# A minibinder on the strands of a single-stranded DNA-binding protein

A phenylalanine sits on one strand of the single-stranded DNA-binding protein from *Salipaludibacillus agaradhaerens*, offering a broad, greasy ring among polar and charged neighbours. That ring and the surrounding strands formed the site for an 82-residue, four-helix minibinder.

Target sequence: MLNQFTLIGRIARQPSLQTTREGISYTRFTLAVRRHFKNQAGQYDTDFVQLISWNKVAERVADFCSKGSLISVNGRIQMRSFKVEKEQRLTVPDVVAENVTFLQMKKMTDDTPSHEKVPIPSPPLPSSEEGSSSN

Starting binder: GLSLSDLSDEQRIFIFNAFFNVVLFEFQRENRGDEAKAERIIDEYEEVFNDPDKFLSFIAKYLGVSRATVFRLMLEFMRSLQ

Backbone model:
Amino acid sequence: MLNQFTLIGRIARQPSLQTTREGISYTRFTLAVRRHFKNQAGQYDTDFVQLISWNKVAERVADFCSKGSLISVNGRIQMRSFKVEKEQRLTVPDVVAENVTFLQMKKMTDDTPSHEKVPIPSPPLPSSEEGSSSN
Amino acid sequence: GLSLSDLSDEQRIFIFNAFFNVVLFEFQRENRGDEAKAERIIDEYEEVFNDPDKFLSFIAKYLGVSRATVFRLMLEFMRSLQ
């Protein structure tokens, strides 16, 4: 059984490094993932996913990323379902970021002709040639 | 809530992250393509993240349920973390 996701997108808001009372570093960030094709209005829809990173991964995200940074995130999703008072069920996704790869630094006005696109790899799933990743 | 203060920071951070994803998914279902509104919701989340009472209210607002319901769901989530 395999539980692994890969998301490629841009950081939606400047991340900041935080520390738990026990001294564990973490960084929360929202990833904006653009759909590959236009909707009926001629626009690309964007999916927003909230992620958390821990320890060295968190430090790297905070040090090397800013709003607009293009990154690849690998991790796991665990779905948990709960009954709501209205006899409806709420499914809560636990989205765990296990590894982050920096694909392009945040564009600066002096750095970026907007013609340089990084092609989004066609379906990155399930392309796990490298099983283990450091950090 | 008082029980939320009994959580380790790691548990609280996990729970808050997971429940904000529910808000994001519900928002996107109805407002796909409105990135400016999404950014405002993300900013609102960041303002309340460190205040559990305000965070409960934020989740309750966007899920359309009572604060008490959100609190119960978070306690059930805590138990499911094994």
């Amino acid at each position: 059984m395999l539980n692994q996701f890969t998301l490629i997108g841009r950081i939606a808001r400047q991340p900041s490094l935080q520390t738990t009372r026990e001294g564990i570093s973490y960084t929360r960030f929202t990833l904006a993932v653009r759909r590959h094709f236009k909707n009926q209005a001629g626009q690309y829809d964007t999916d927003f996913v909230q992620l958390i990173s821990w320890n060295k991964v968190a430090e790297r995200v905070a040090d090397f990323c800013s709003k607009g940074s293009l990154i690849s995130v690998n991790g796991r999703i665990q779905m948990r379902s709960f009954k709501v008072e209205k006899e409806q069920r709420l499914t809560v996704p636990d989205v765990v970021a296990e590894n982050v790869t920096f694909l392009q630094m945040k564009k600066m006005t002096d750095d970026t002709p907007s013609h340089e696109k990084v092609p989004i790899p066609s379906p990155p799933l399930p392309s796990s040639e490298e099983g283990s990743s450091s950090n | 809530g008082l029980s939320l203060s009994d959580l380790s920071d790691e548990q609280r951070i996990f729970i808050f992250n997971a429940f904000f994803n529910v808000v994001l998914f519900e928002f996107q279902r109805e407002n796909r393509g409105d990135e400016a509104k999404a950014e405002r919701i993300i900013d609102e989340y960041e303002e309340v993240f460190n205040d559990p009472d305000k965070f409960l209210s934020f989740i309750a607002k966007y899920l359309g349920v009572s604060r008490a319901t959100v609190f119960r769901l978070m306690l059930e989530f805590m138990r499911s973390l094994q």

At each step, a script mutated the best design so far and compared the variant with it. Every structure and binding effect here was computed, not measured.

## Helices 3 and 4

Step 1 changed the binder's Arg67 to Pro, which was predicted to leave it about equally potent at binding the target. Neither side chain made lasting contact with the target from this spot in helix 4. Proline often disturbs helices, but it seemed tolerated here. With nothing gained, Arg67 stayed.

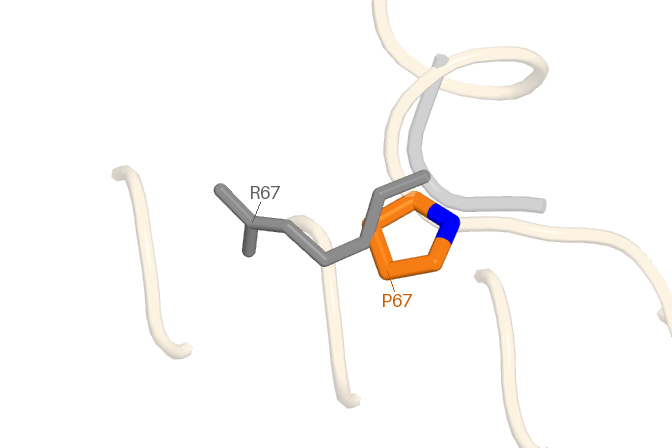
Arg67 to Pro, with no target residue near enough to draw; close-ups show the old side chain in gray, the new in orange and target residues in blue. Throughout, dashed lines are the polar contacts of just the one model drawn; only those that persist from model to model count as bonds in the text.

Step 2 took Leu63 to Phe in helix 3, and in its presence modelled binding appeared diminished. The leucine had only grazed the target's Leu90. The variant could not be placed on the target with confidence, so its contacts offered no explanation. Leu63 was kept.

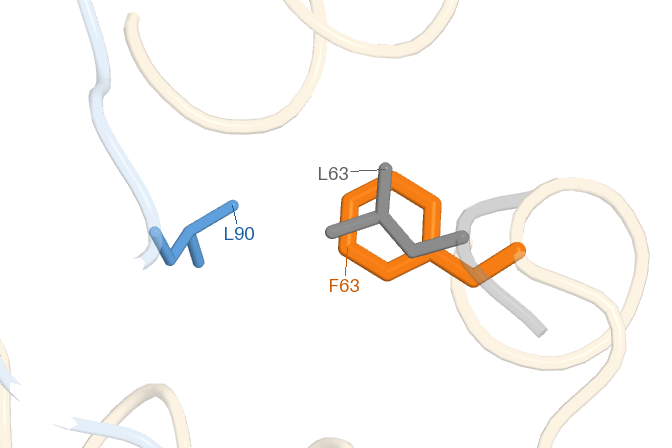
Leu63 to Phe, beside the target's Leu90.

## Around the target's Phe48 and Arg28

For the step 3 variant, Gln28 to Ser, predicted affinity stayed about level. From helix 1, the glutamine had lain against the target's Asp47 and Phe48 and hydrogen-bonded to the Phe48 backbone. Serine kept only the hydrogen bond. The binder's Phe27 moved against that ring, while its Glu35 and Phe19 lost contacts. The surviving bond and the new ring contact may have offset the losses. Gln28 remained.

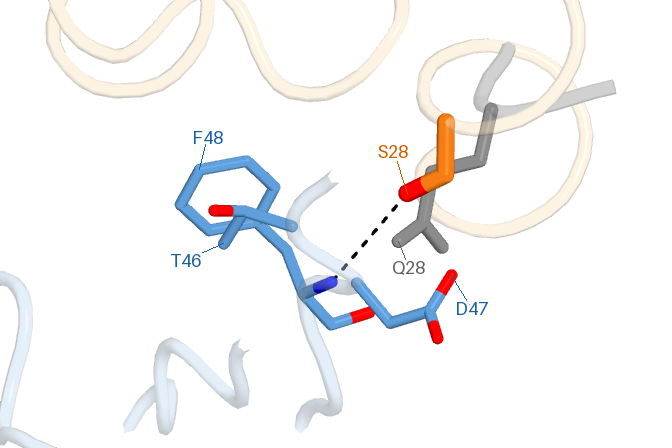
Gln28 to Ser, with the target's Thr46, Asp47 and Phe48.

Step 4 changed Ala38 to Val, and the variant was predicted to perform far better against the target than the best design so far. Both residues touched the target's Phe48 from helix 2, but valine's two extra methyl groups probably covered the ring more fully.

The surroundings shifted too. The binder's Phe25, Glu39 and Tyr45 gained contacts with the target's Val49, Phe48 and Gln50, respectively, while the binder's Asn17, Leu24 and Glu35 each gave one up. Val38 was carried forward.

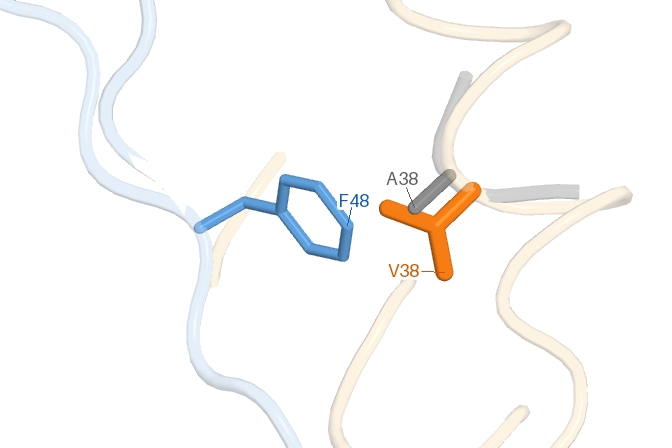
Ala38 to Val, next to the target's Phe48.

Step 5, Phe49 to Leu, was predicted to render the binder far less potent. Both side chains rested against the target's Arg28, but only an aromatic ring can offer a flat, electron-rich face to arginine's positive charge, which may explain the difference. The binder's Tyr45 also lost its hydrogen bond to that arginine and its contact with the target's Gln50. Small gains elsewhere did not compensate, and Phe49 stayed.

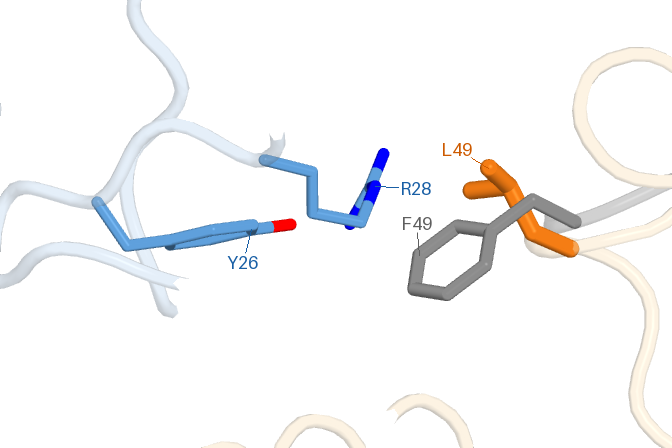
Phe49 to Leu, with the target's Tyr26 and Arg28.

Step 6 combined Glu35 to Phe with Glu39 to Thr, and computed binding appeared greatly diminished. Glu35 had touched and hydrogen-bonded to the target's Thr46. Phenylalanine, which cannot make that bond, leaned on the target's Phe48 instead. Meanwhile, the shorter Thr39 lost the contact that Glu39 had made with Phe48. Either mutation could have been responsible, and neither was kept.

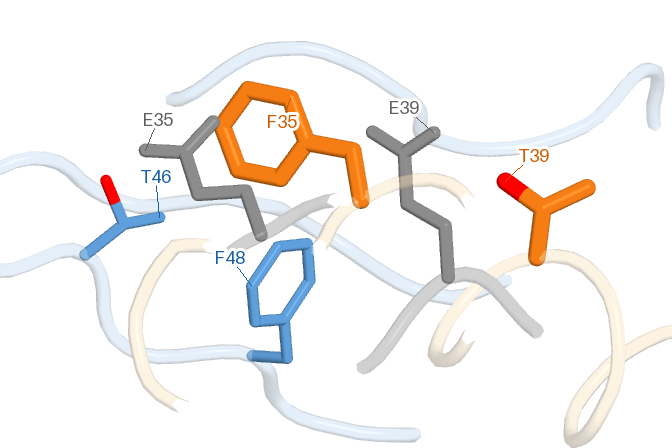
Glu35 to Phe and Glu39 to Thr, with the target's Thr46 and Phe48.

## Helix 4 and the charged rim

For the step 7 variant, Thr69 to Leu with Phe77 to Leu, predicted affinity fell steeply. Thr69 had only brushed the target's Val84, and its replacement made no persistent contact. Phe77 had nestled among the target's Arg80, Phe82 and Val92, whereas leucine kept the hydrophobic partners but lost the arginine. Contacts along helix 1 were reshuffled as well. Losing the ring was a plausible cause, though the pairing left that unproven. Both mutations were dropped.

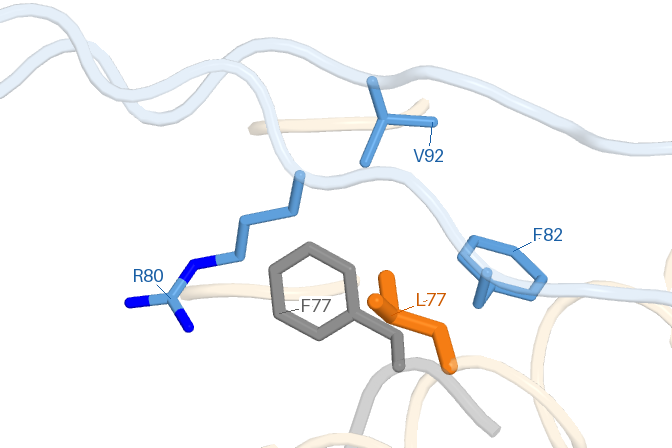
Phe77 to Leu, among the target's Arg80, Phe82 and Val92.

Step 8 changed Arg72 to Glu, and this variant performed far worse in the predictions than the best design so far. The arginine had reached from helix 4 to hydrogen-bond with the backbone of the target's Lys83. Glutamate, shorter and unable to donate such a bond, lost touch with the target. Its negative charge may also have sat poorly near the target's Glu85. Arg72 was retained.

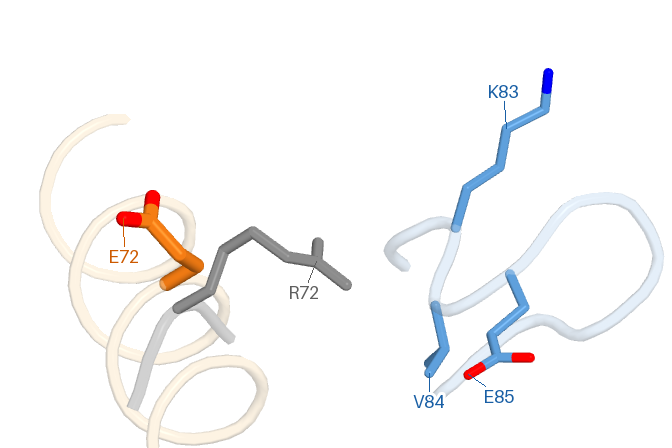
Arg72 to Glu, near the target's Lys83, Val84 and Glu85.

Step 9 paired Glu10 to Gln with Glu46 to Val, which was predicted to make the binder far less potent. Gln10 kept the glutamate's contact with the target's Trp54 and added one with Ile24. Val46, however, surrendered the salt bridge from Glu46 to the target's Arg28 and put nothing in its place. That made position 46 the likelier culprit, although it was not tested alone. The pair was discarded.

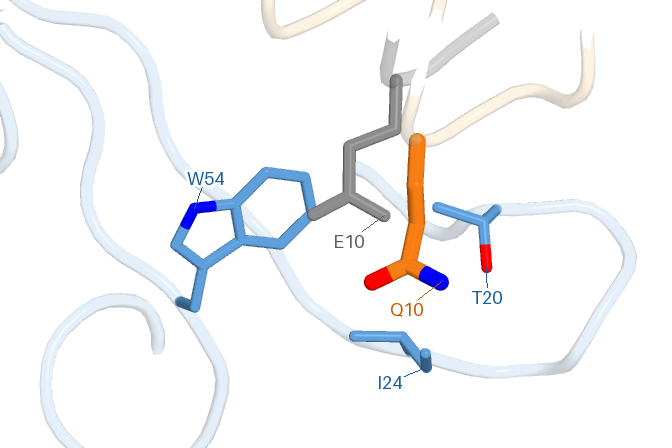
Glu10 to Gln, with the target's Thr20, Ile24 and Trp54.

With Arg32 to Pro in step 10, modelled binding appeared weakened. From the loop between helices 1 and 2, the arginine had touched the target's Asp45, hydrogen-bonded to the Thr46 backbone and formed a salt bridge with Asp47. It also lay near a like charge, the target's Arg35. Proline removed all of these, and relief from the repulsion apparently did not repay the loss. Arg32 stayed.

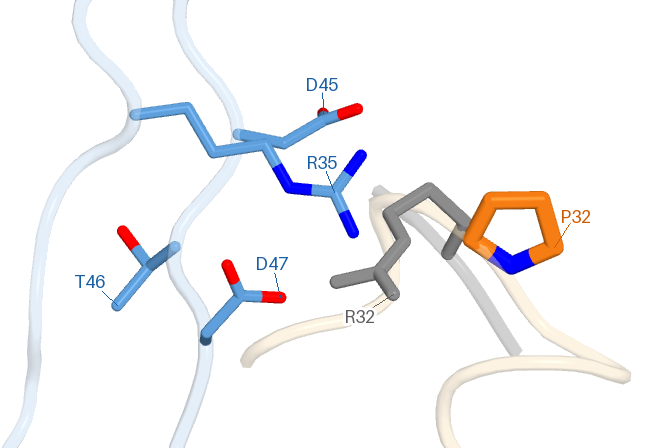
Arg32 to Pro, near the target's Arg35, Asp45, Thr46 and Asp47.

## Trp54 and the target's arginines

For the step 11 variant, Glu10 to Arg with Met78 to Ala, predicted affinity rose. Arg10 kept the contact with the target's Trp54 and also reached Ile24. A positive side chain can suit a tryptophan ring, and this may have mattered, since the neutral Gln10 had touched the same residues in a variant that fared badly. Neither Met78 nor Ala78 had a consistent partner on the target.

Elsewhere, the binder's Asn17 regained its hydrogen bond to the target's Gln50, while the binder's Ile13 and Leu81 each lost a contact. The credit could not be divided, and both mutations were carried forward.

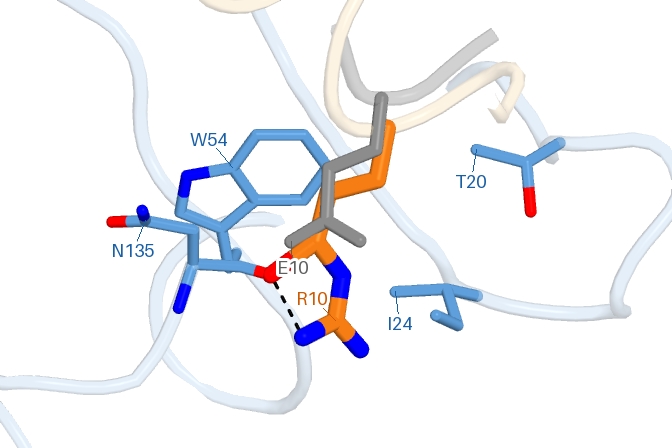
Glu10 to Arg, with the target's Thr20, Ile24, Trp54 and Asn135.

Step 12 combined Asp43 to Asn with Phe49 to Leu, and the variant was predicted to perform worse than the best design so far. Neutral asparagine reduced a salt bridge with the target's Arg13 to a hydrogen bond, and the binder's Glu39 lost its backbone bond to the same arginine. Leu49 again touched the target's Arg28 without offering a ring. Because that mutation had fared badly alone in step 5, the decline could not be pinned on Asn43. Neither was adopted.

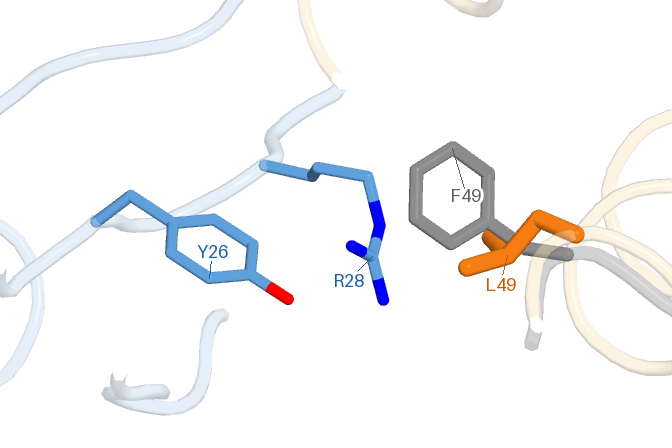
Phe49 to Leu, beside the target's Tyr26 and Arg28.

Step 13, Arg40 to Lys with Arg72 to Tyr, was expected to leave the binder far less potent. Arg40 had only skimmed the target's Arg13, and lysine made no stable contact. Arg72 had been hydrogen-bonding to the backbone of the target's Lys83 and Val84, and tyrosine reached neither. Together with step 8, this suggested a need for a long, flexible hydrogen-bond donor there, although Lys40 may have contributed. Both arginines stayed.

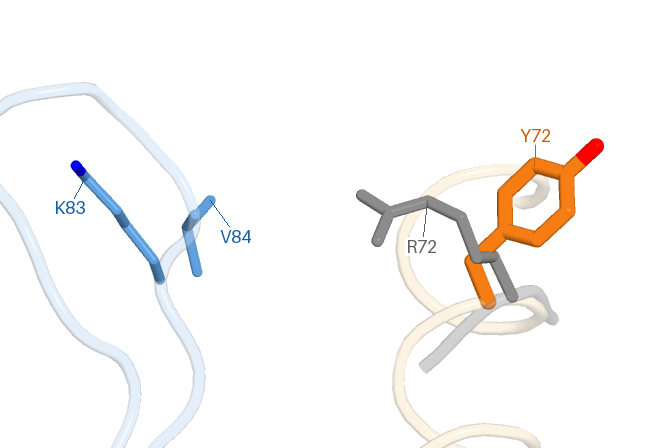
Arg72 to Tyr, near the target's Lys83 and Val84.

In the presence of Phe14 to Met, in step 14, predicted binding appeared enhanced. The phenylalanine had pressed against the target's Asp94 and Val96, whereas methionine made only glancing contact with Trp54 and Asp94. The gains came a helical turn away, where the binder's Asn17 met the target's Arg28 and hydrogen-bonded to the backbone of Leu51. A slimmer, more flexible side chain may have let helix 1 settle against the strands. Met14 was carried forward.

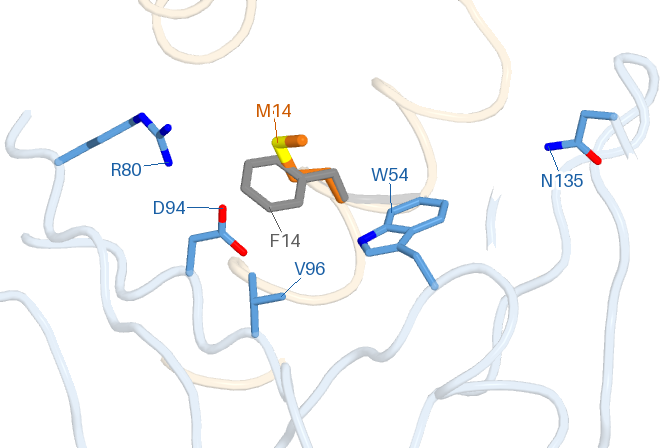
Phe14 to Met, with the target's Trp54, Arg80, Asp94, Val96 and Asn135.

For the step 15 variant, Met14 to Lys with Phe77 to Glu, computed affinity fell sharply. Lys14 lay against the target's Trp54. Glu77 formed a salt bridge with the target's Arg80 and still touched Phe82, but lost Val92 and brought a charge to a largely hydrophobic patch. The binder's Asn17 also lost the contacts it had just gained, along with one to the target's Ile52. Either mutation might have done the damage, and both were dropped.

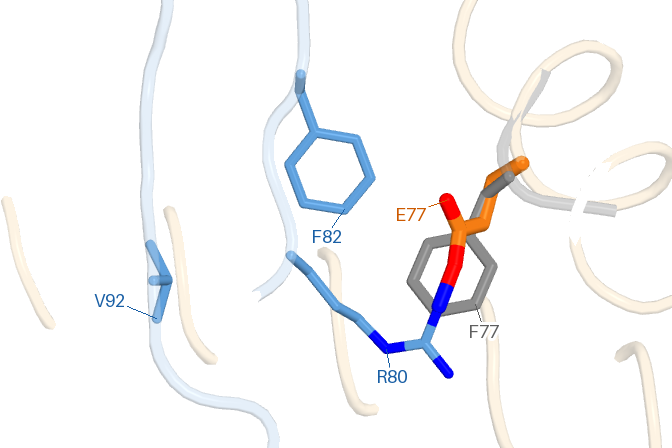
Phe77 to Glu, among the target's Arg80, Phe82 and Val92.

Step 16 changed Gln11 to Glu, and the variant was predicted to perform on par with the best design so far. Neither residue engaged the target from this position in helix 1, so the added charge probably had little to act on. Gln11 remained.

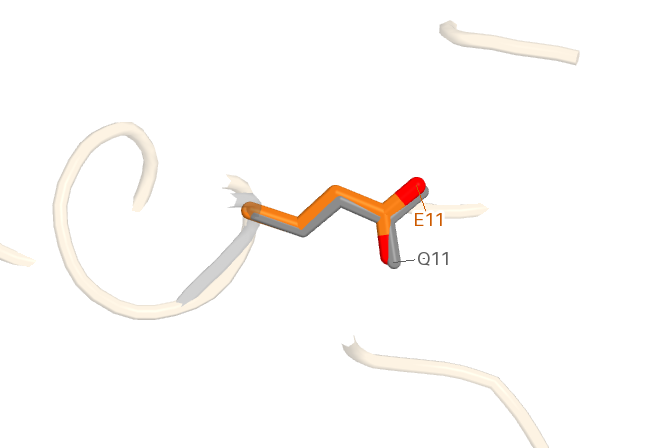
Gln11 to Glu, with no target residue near enough to draw.

## What the predictions favored

The best design overall came from step 14 and carried Glu10 to Arg, Phe14 to Met, Ala38 to Val and Met78 to Ala. It was predicted to bind far better than the starting design, with a confidently modelled interface.

Final binder: GLSLSDLSDRQRIMIFNAFFNVVLFEFQRENRGDEAKVERIIDEYEEVFNDPDKFLSFIAKYLGVSRATVFRLMLEFARSLQ

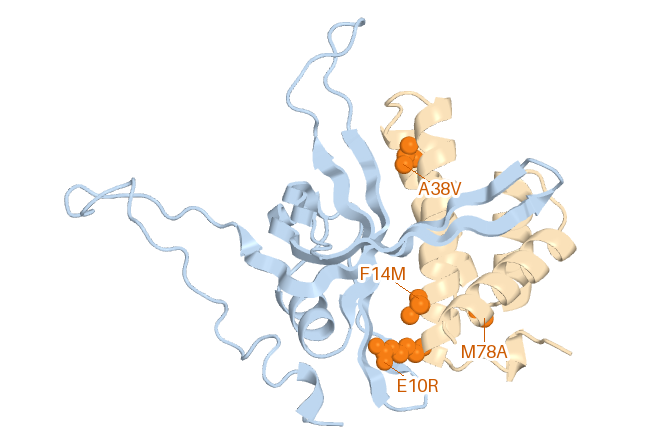
The final complex, with the target in pale blue, the binder in pale orange and the side chains that differ from the start as orange spheres.

The predictions favored hydrophobic cover for the target's Phe48, with valine at binder position 38 supported by Leu24 and Ile42. Along the neighbouring target backbone, the binder's Asn17, Asn21 and Gln28 supplied hydrogen bonds, and serine also served at 28. Near the target's Trp54, a flexible, uncharged methionine was preferred to phenylalanine at binder position 14. Arg10 suited the same region, though it arrived together with Ala78.

The target's arginines seemed to want rings and acids. Its Arg28 was met by the binder's Phe49, Tyr45 and Glu46, its Arg13 by Glu39 and Asp43, and the patch of Arg80, Phe82 and Val92 by the binder's Phe77. Arginine was favored at binder positions 32 and 72, although neither held a steady contact in the final model.

The clearest things to avoid, each disfavored on its own, were leucine at binder position 49, glutamate at 72, proline at 32 and phenylalanine at 63. On the weaker evidence of paired mutations, the predictions also argued against giving up the ring at 77 or the glutamates at 35, 39 and 46.